# Changing a minibinder against a YbaB/EbfC family protein

The target is a bacterial nucleoid-associated protein of the YbaB/EbfC family.

Target sequence: MGVFDKVKQLGELKKMRDQAMAIQKQLAAQSIAVDEDGIKVVISGDQKIQQLEVNGAQNALLVEKLNKALKKSQEMAAKTMQEMSGGLGGLLKGMGQ

Starting binder: SVKEELLEFLEIMITVIGNSNPKFKKILIAAKEYAEEVEEDDETEEKLIKLGKELFKIFMKSL

Predicted complex (target, then binder):
């Protein structure tokens, strides 16, 4: 692949990244609400808590800490699954090129 | 750089996939680890670009 072709290929990759980012933005703009037993929770399509009310009382700090914990849990679970699979070698031989 | 672009792209795909496809998420994380560790030269950059494109095809099917 020549230098000029590599620049074009990188541009195509950037366009695909932009498409993925547009999907992420679309999901972030969607929400689902659960409002039962005096508790209201609104969560975005990309799994971020947007609102939490307990008997009408909002708690923005709790929302922030819950979202932080969810992100940390997701990162930990993904790392554990990667370690259990034996890393990249077994996965990429059958999948990525 | 190609490496930096792929790493950002992988992060976006991992975020969107979330917990909806644990097997594919594992593949994306493994690809990110590989990309972080390789030394960039012309051959590896070509492979990184191809990898990103193939993973995006799977990503779109996973939605």
């Amino acid at each position: 692949m020549g230098v000029f072709d590599k620049v074009k290929q990188l541009g195509e990759l950037k366009k695909m990244r932009d498409q993925a980012m547009a999907i992420q933005k679309q999901l972030a703009a969607q929400s689902i609400a659960v409002d039962e037993d005096g508790i209201k929770v609104v969560i975005s399509g990309d799994q971020k808590i947007q609102q939490l009310e307990v008997n009408g009382a909002q708690n923005a700090l709790l929302v922030e800490k819950l979202n932080k914990a969810l992100k940390k849990s997701q990162e930990m679970a993904a790392k554990t699954m990667q370690e259990m699979s034996g890393g990249l070698g077994g996965l990429l031989k059958g999948m990525g090129q | 750089s190609v490496k930096e672009e792929l790493l950002e792209f992988l992060e976006i795909m991992i975020t969107v996939i979330g917990n909806s496809n644990p097997k594919f998420k594992k593949i994306l994380i493994a690809a990110k680890e590989y990309a972080e560790e390789v030394e960039e030269d012309d051959e590896t950059e070509e492979k990184l670009i191809k990898l990103g494109k193939e993973l995006f095809k799977i990503f779109m099917k996973s939605l």

All structures and effects on binding here are computed, and none has been tested experimentally.

## Variant 1: E45Q+G52V+K53H

The starting design is our first reference. It has no reliably predicted position on the target, so the contacts of its helix 3 residues Glu45, Gly52 and Lys53 are unknown. Set against the reference, E45Q+G52V+K53H is predicted to be worse. Its placement is also uncertain, so no contact explains the result.

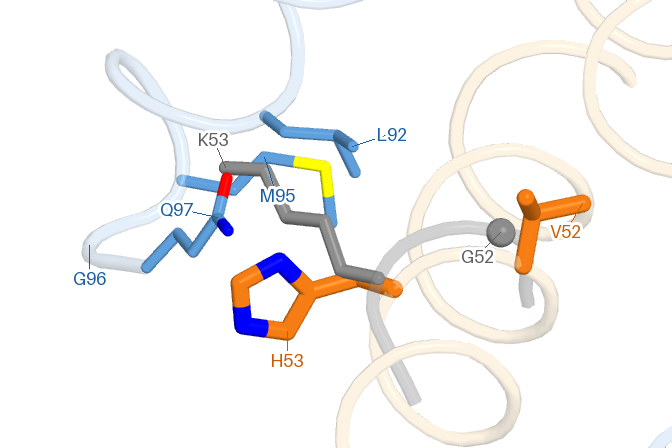
K53H and G52V near target Leu92 and Met95, with the old binder laid onto the new pose, old side chains gray, new ones orange and target residues blue. The close-ups each come from a single predicted structure, whose polar contacts are dashed; a bond that most other predictions lack is treated as absent in the text.

## Variant 2: F9D+I12K+E33K

These changes put charges at binder Phe9 and Ile12 in helix 1 and reverse the charge of Glu33 in helix 2, all without known partners. The variant's predicted binding underperforms the reference. Its contacts remain unresolved, though charging two hydrophobic positions may spoil a surface suited to burial.

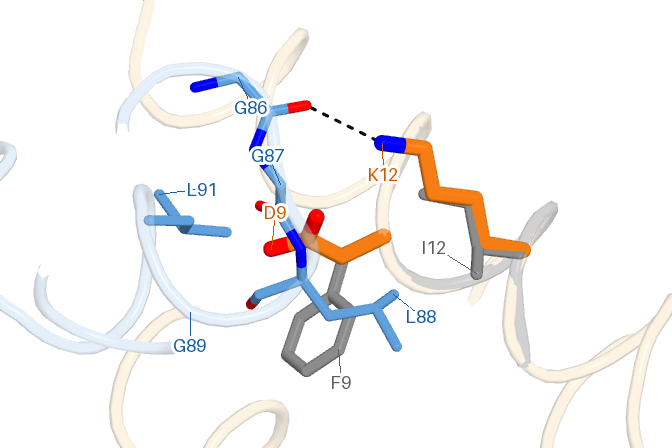
F9D and I12K near target Leu88 and Leu91, with the old binder laid onto the new pose.

## Variant 3: E46Y+K53N

Binder Glu46 and Lys53, in helix 3 and with no assignable contacts, both become neutral. By prediction, E46Y+K53N is likely a setback. The variant finds no dependable position either, which leaves the cause open.

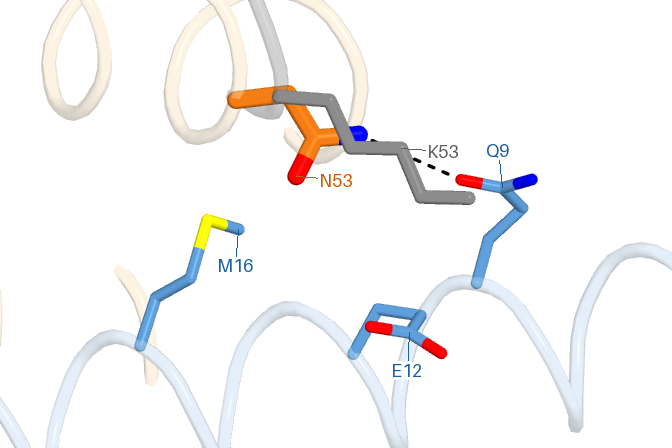
K53N beside target Gln9, Glu12 and Met16.

## Variant 4: G18Q+F56Y

Binder Gly18, in a loop, acquires a side chain, and Phe56 in helix 3 gains a hydroxyl. Neither has established partners. According to the structural model, G18Q+F56Y leaves binding about the same, and the reference stays. Placement is still doubtful, so this says little about what either position tolerates.

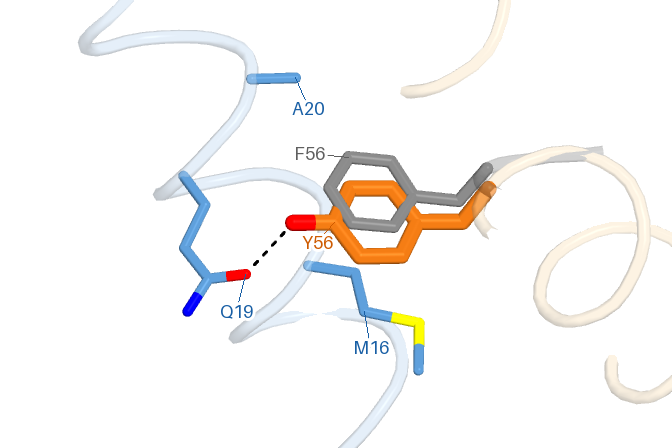
F56Y beside target Met16, Gln19 and Ala20.

## Variant 5: D42W+F56L

In binder helix 3, Asp42 becomes a bulky aromatic and Phe56 loses its ring. What they touched is unknown. The computed result for D42W+F56L is weaker binding. Without a trustworthy complex, the loss cannot be traced to either change.

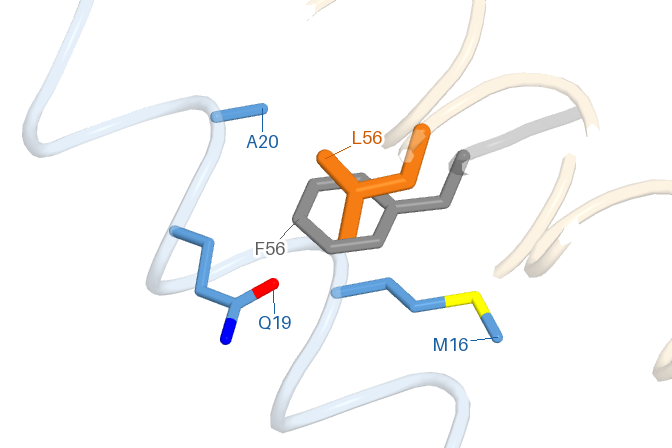
F56L beside target Met16, Gln19 and Ala20.

## Variant 6: E8I+I12F+Y34V

Consider binder Glu8 and Ile12 in helix 1 and Tyr34 in helix 2, whose contacts are undetermined. E8I+I12F+Y34V is predicted to hurt binding. No clear interface emerges, so adding hydrophobic bulk to helix 1 seems insufficient, at least in this combination.

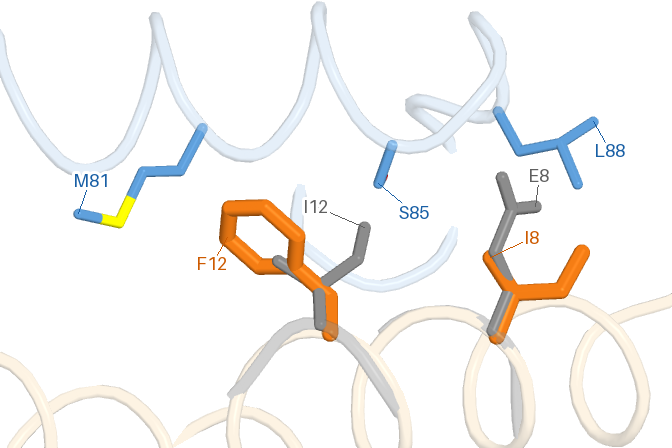
I12F and E8I near target Met81, Ser85 and Leu88, with the old binder laid onto the new pose.

## Variant 7: L6Q+L63Y

Binder Leu6 in helix 1 and Leu63 at the chain's end, neither with known partners, become more polar. Compared with the reference, L6Q+L63Y comes out worse in the prediction. Its fit on the target is too uncertain to supply a reason.

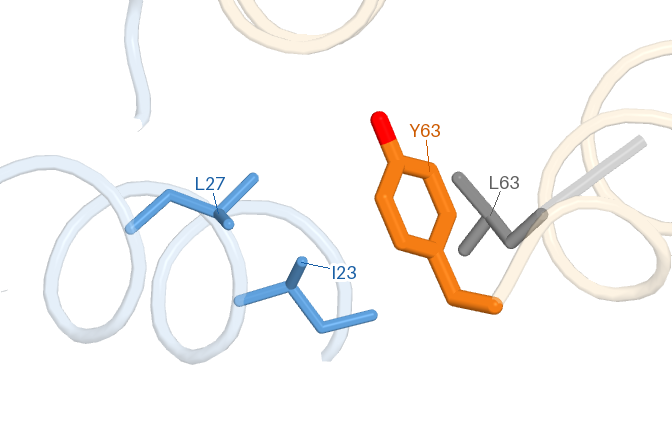
L63Y beside target Ile23 and Leu27.

## Variant 8: A31L+L51G

Binder Ala31 in helix 2 grows, while Leu51 in helix 3 loses its side chain. Their original contacts are unresolved. The variant's modeled binding falls short of the reference. Again no reliable complex appears, although glycine's flexibility could destabilize the helix.

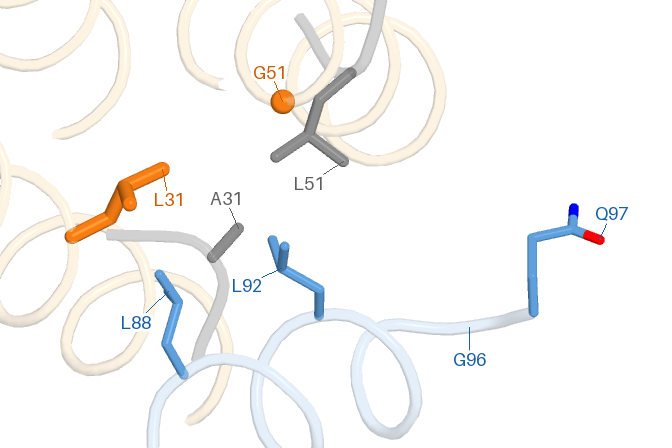
L51G and A31L near target Leu88 and Leu92.

## Variant 9: F9G+I29W+F56D

These changes remove the rings of binder Phe9 and Phe56 and put an aromatic at Ile29 in helix 2, all without assigned contacts. The prediction makes F9G+I29W+F56D a likely step backward. Placement remains unsettled, so lost hydrophobic surface is only a possible cause.

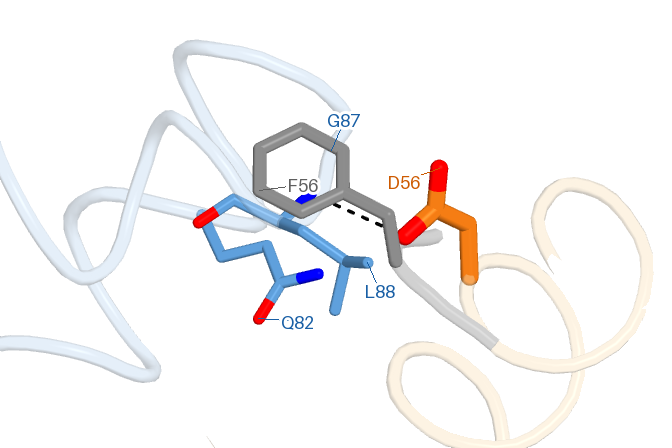
F56D near target Gln82, Gly87 and Leu88, with the old binder laid onto the new pose.

## Variant 10: T15N+K26L

Binder Thr15 in helix 1 becomes an amide, and Lys26 in helix 2 becomes hydrophobic. Neither has known partners. According to the model, T15N+K26L greatly increases binding, and it becomes the reference.

The binder now sits in a well-defined position. Its Asn15 rests against target Gln24 and hydrogen-bonds to target Lys48, while its Leu26 nestles against target Ala77, Ala78 and Met81. That nonpolar patch plausibly suits leucine much better than lysine, whose charge is costly to bury. The changes arrive together, however, so neither earns the credit alone.

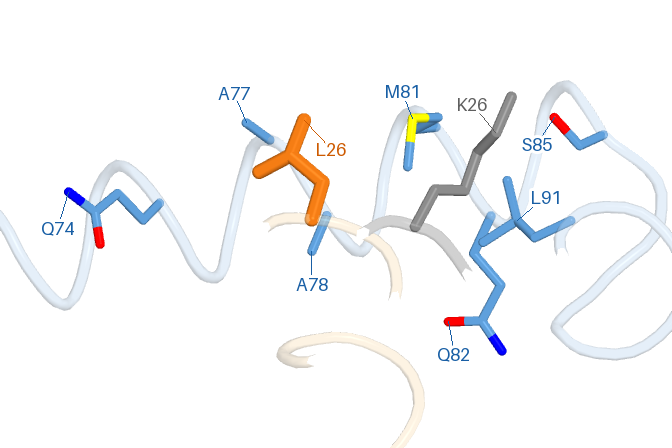
K26L among target residues including Ala77, Ala78 and Met81.

## Variant 11: E45W+F56L

In helix 3, binder Glu45 forms a salt bridge with target Lys6, and binder Phe56 lies against target Met16 and Gln19. The calculation for E45W+F56L gives weaker binding.

Trp45 contacts target Met1, Lys6 and Gln9 but cannot pair charges, and Leu56 retains only target Met16. Other contacts shift both ways, including loss of the hydrogen bond from binder Lys53 to target Gln9. The new packing probably fails to repay the lost polar interactions and the ring's reach.

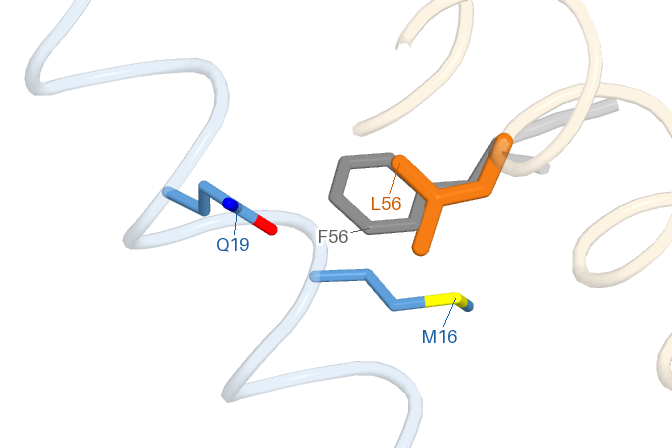
F56L beside target Met16 and Gln19.

## Variant 12: E5L+G18T+F56I

Now take binder Glu5 in helix 1, which touches target Leu10 and Lys14 and forms a salt bridge with Arg17. Binder Gly18 grazes target Gln47, and binder Phe56 meets target Met16 and Gln19. E5L+G18T+F56I is expected to hurt binding.

Leu5 contacts target Leu10, Leu13, Lys14 and Arg17 without the charge pair, Thr18 stays peripheral, and Ile56 exchanges target Gln19 for Leu13. Among other shifts, binder Val16 loses target Leu27 and binder Asp42 loses its salt bridge to target Lys6. These scattered losses may outweigh the gains.

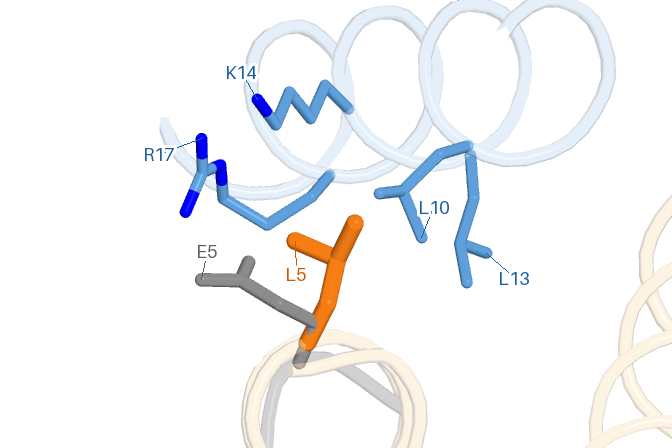
E5L beside target Leu10, Leu13, Lys14 and Arg17.

## Variant 13: I27V+I29L+I49F

In helix 2, binder Ile27 touches target Leu91 and Met95, and binder Ile29 touches target Gln74, Glu75 and Ala78. In helix 3, binder Ile49 meets target Gln9 and Leu10. Against the reference, I27V+I29L+I49F is predicted to be worse.

Val27 adds target Leu92, Leu29 loses target Glu75, and Phe49 lies against target Gln9, Glu12 and Leu13. Meanwhile, binder Lys53 loses its hydrogen bond to target Gln9, salt bridge to Glu12 and contact with Met16. The larger ring, one helical turn away, may crowd that lysine out.

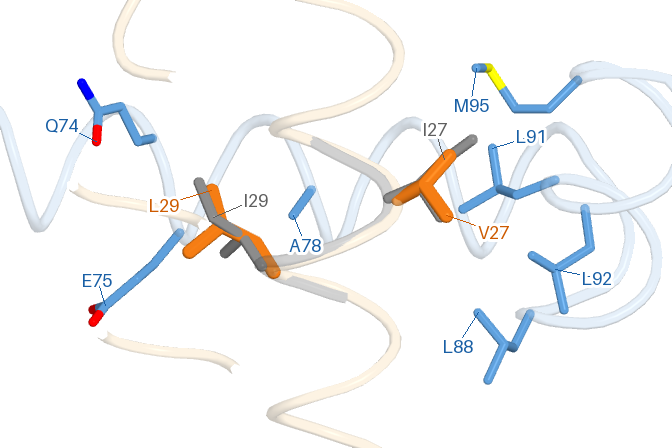
I27V and I29L near target Gln74, Glu75, Ala78, Leu91, Leu92 and Met95.

## Variant 14: K25L+L55D

Binder Lys25 in helix 2 hydrogen-bonds to target Gln74, while binder Leu55 in helix 3 only brushes target Leu92. The predicted binding of K25L+L55D roughly parallels the reference, which is kept.

Leu25 replaces the hydrogen bond with packing against target Gln74, and Asp55 remains at the margin of target Leu92. Binder Lys23 gains contact with target Met95 and a hydrogen bond to the target's Gly94 backbone, perhaps offsetting the losses. The new charge may be tolerated because it is hardly buried by the target.

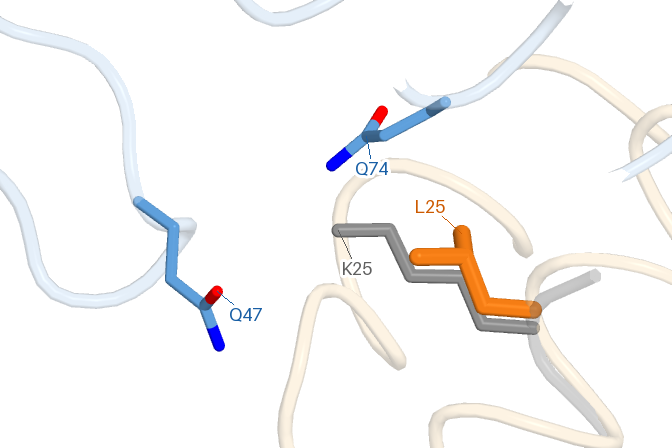
K25L beside target Gln47 and Gln74.

## Variant 15: E5T+K25Q

Binder Glu5 touches target Leu10 and Lys14 and pairs with Arg17, and binder Lys25 hydrogen-bonds to target Gln74. By prediction, E5T+K25Q is likely an improvement, and it becomes the reference.

Thr5 sits against target Leu10, Leu13 and Lys14, while Gln25 only skims target Gln74. Binder Lys23 gains target Met95, though binder Ile12 and Asn15 lose some packing. Neither original polar interaction seems essential. Threonine may fit the leucine-rich patch well, but Leu5 also reaches target Leu13 in a losing variant, so that contact alone is no explanation.

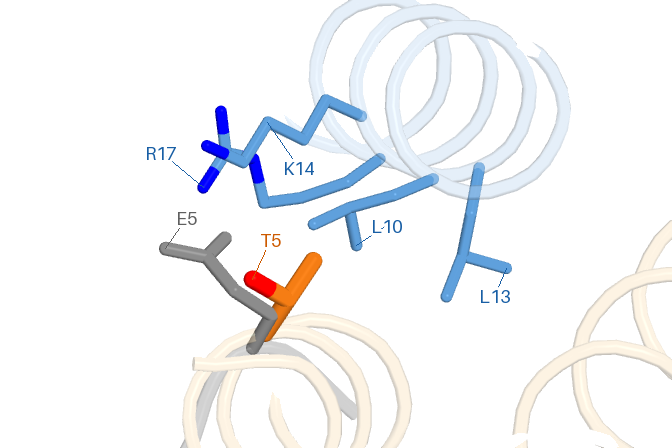
E5T beside target Leu10, Leu13, Lys14 and Arg17.

## Variant 16: F9M+I12A+E33M

Binder Phe9 contacts target Leu13, Met16, Arg17 and Ala20, and binder Ile12 contacts target Ala20, Met21 and Gln24. Binder Glu33 scarcely reaches target Glu75 and Gln82. According to the model, F9M+I12A+E33M increases binding, and all three changes join the reference.

Met9 keeps its predecessor's partners except target Ala20, Ala12 keeps them all, and Met33 settles against target Glu75 and Lys79. Among other shifts, binder Asn15 regains target Gln24 and binder Ile58 reaches target Met95. Smaller side chains may let helix 1 seat better, and Met33 may help by replacing a negative charge near target Glu75.

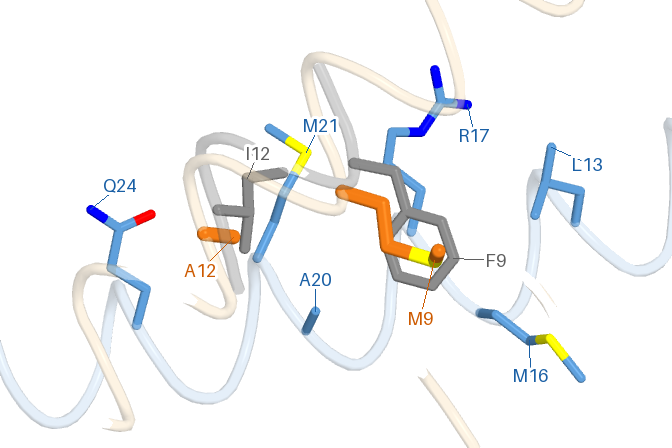
F9M and I12A beside target Leu13, Met16, Arg17, Ala20, Met21 and Gln24.

## Variant 17: V16L+Y34L+K53R

Binder Val16 in helix 1 touches target Ile23, Gln24 and Leu27, and binder Tyr34 touches target Leu88. Binder Lys53 hydrogen-bonds to target Gln9, pairs with Glu12 and lies along Met16. The computed result for V16L+Y34L+K53R is far weaker binding.

Leu16 loses target Leu27, while Leu34 keeps target Leu88 and adds Gln82. Arg53 makes only glancing contact with the lysine's partners, suggesting that geometry matters here as well as charge. Binder Ala12 also loses target Gln24 and binder Phe59 loses target Ile23, perhaps because the larger Leu16 disturbs the fit.

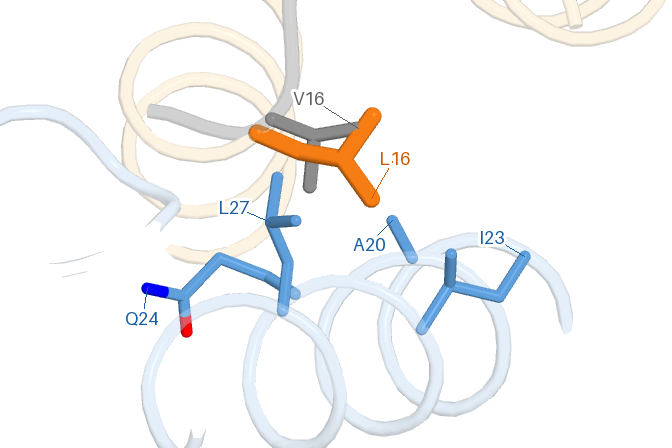
V16L beside target Ala20, Ile23, Gln24 and Leu27.

## The resulting design: E5T+F9M+I12A+T15N+K25Q+K26L+E33M

Variant 16 is the best overall. It has a confidently modeled interface and is predicted to bind far better than the start.

Final binder: SVKETLLEMLEAMINVIGNSNPKFQLILIAAKMYAEEVEEDDETEEKLIKLGKELFKIFMKSL

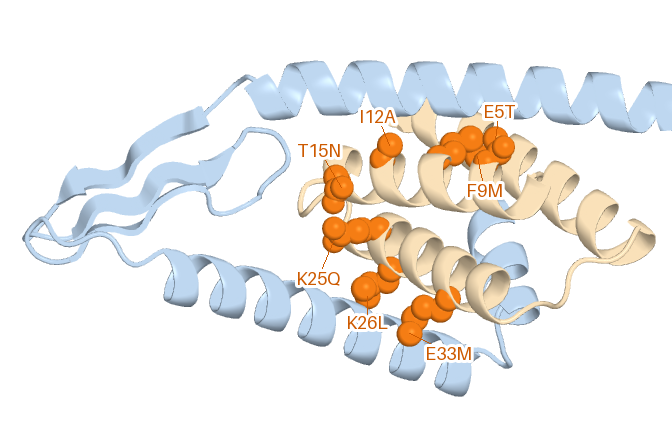
The final complex, with the target pale blue, the binder pale orange and side chains that differ from the start as orange spheres.

## What this target wants from a binder

The predictions favor hydrophobic contact from all three binder helices, supported by well-placed polar groups. No change is tested alone, so preferences at individual positions are inferences.

On binder helix 1, they favor modest side chains: Thr5, Met9, Ala12 and Val16 follow the target surface from Leu13 to Leu27. Alongside them, binder Glu8 pairs with target Arg17, and binder Asn15 hydrogen-bonds to target Lys48.

On helix 2, they favor nonpolar residues: Leu26 against target Ala77, Ala78 and Met81, with binder Ile29 and Met33 extending the contact. Binder Phe24 and Ile27, joined by Leu55 and Ile58 from helix 3, gather around target Met95.

On helix 3, they favor keeping acidic Asp42 and Glu45 near target Lys6, Lys53 beside target Gln9 and Glu12, and an aromatic ring at position 56 against target Met16 and Gln19.

The predictions argue against a charge at binder position 26 and against combinations that charge positions 9 and 12, enlarge positions 16 or 49, remove the ring at 56, or replace Lys53, even with arginine. Overall, they favor side chains that fit their own patch while leaving their neighbors' interactions intact.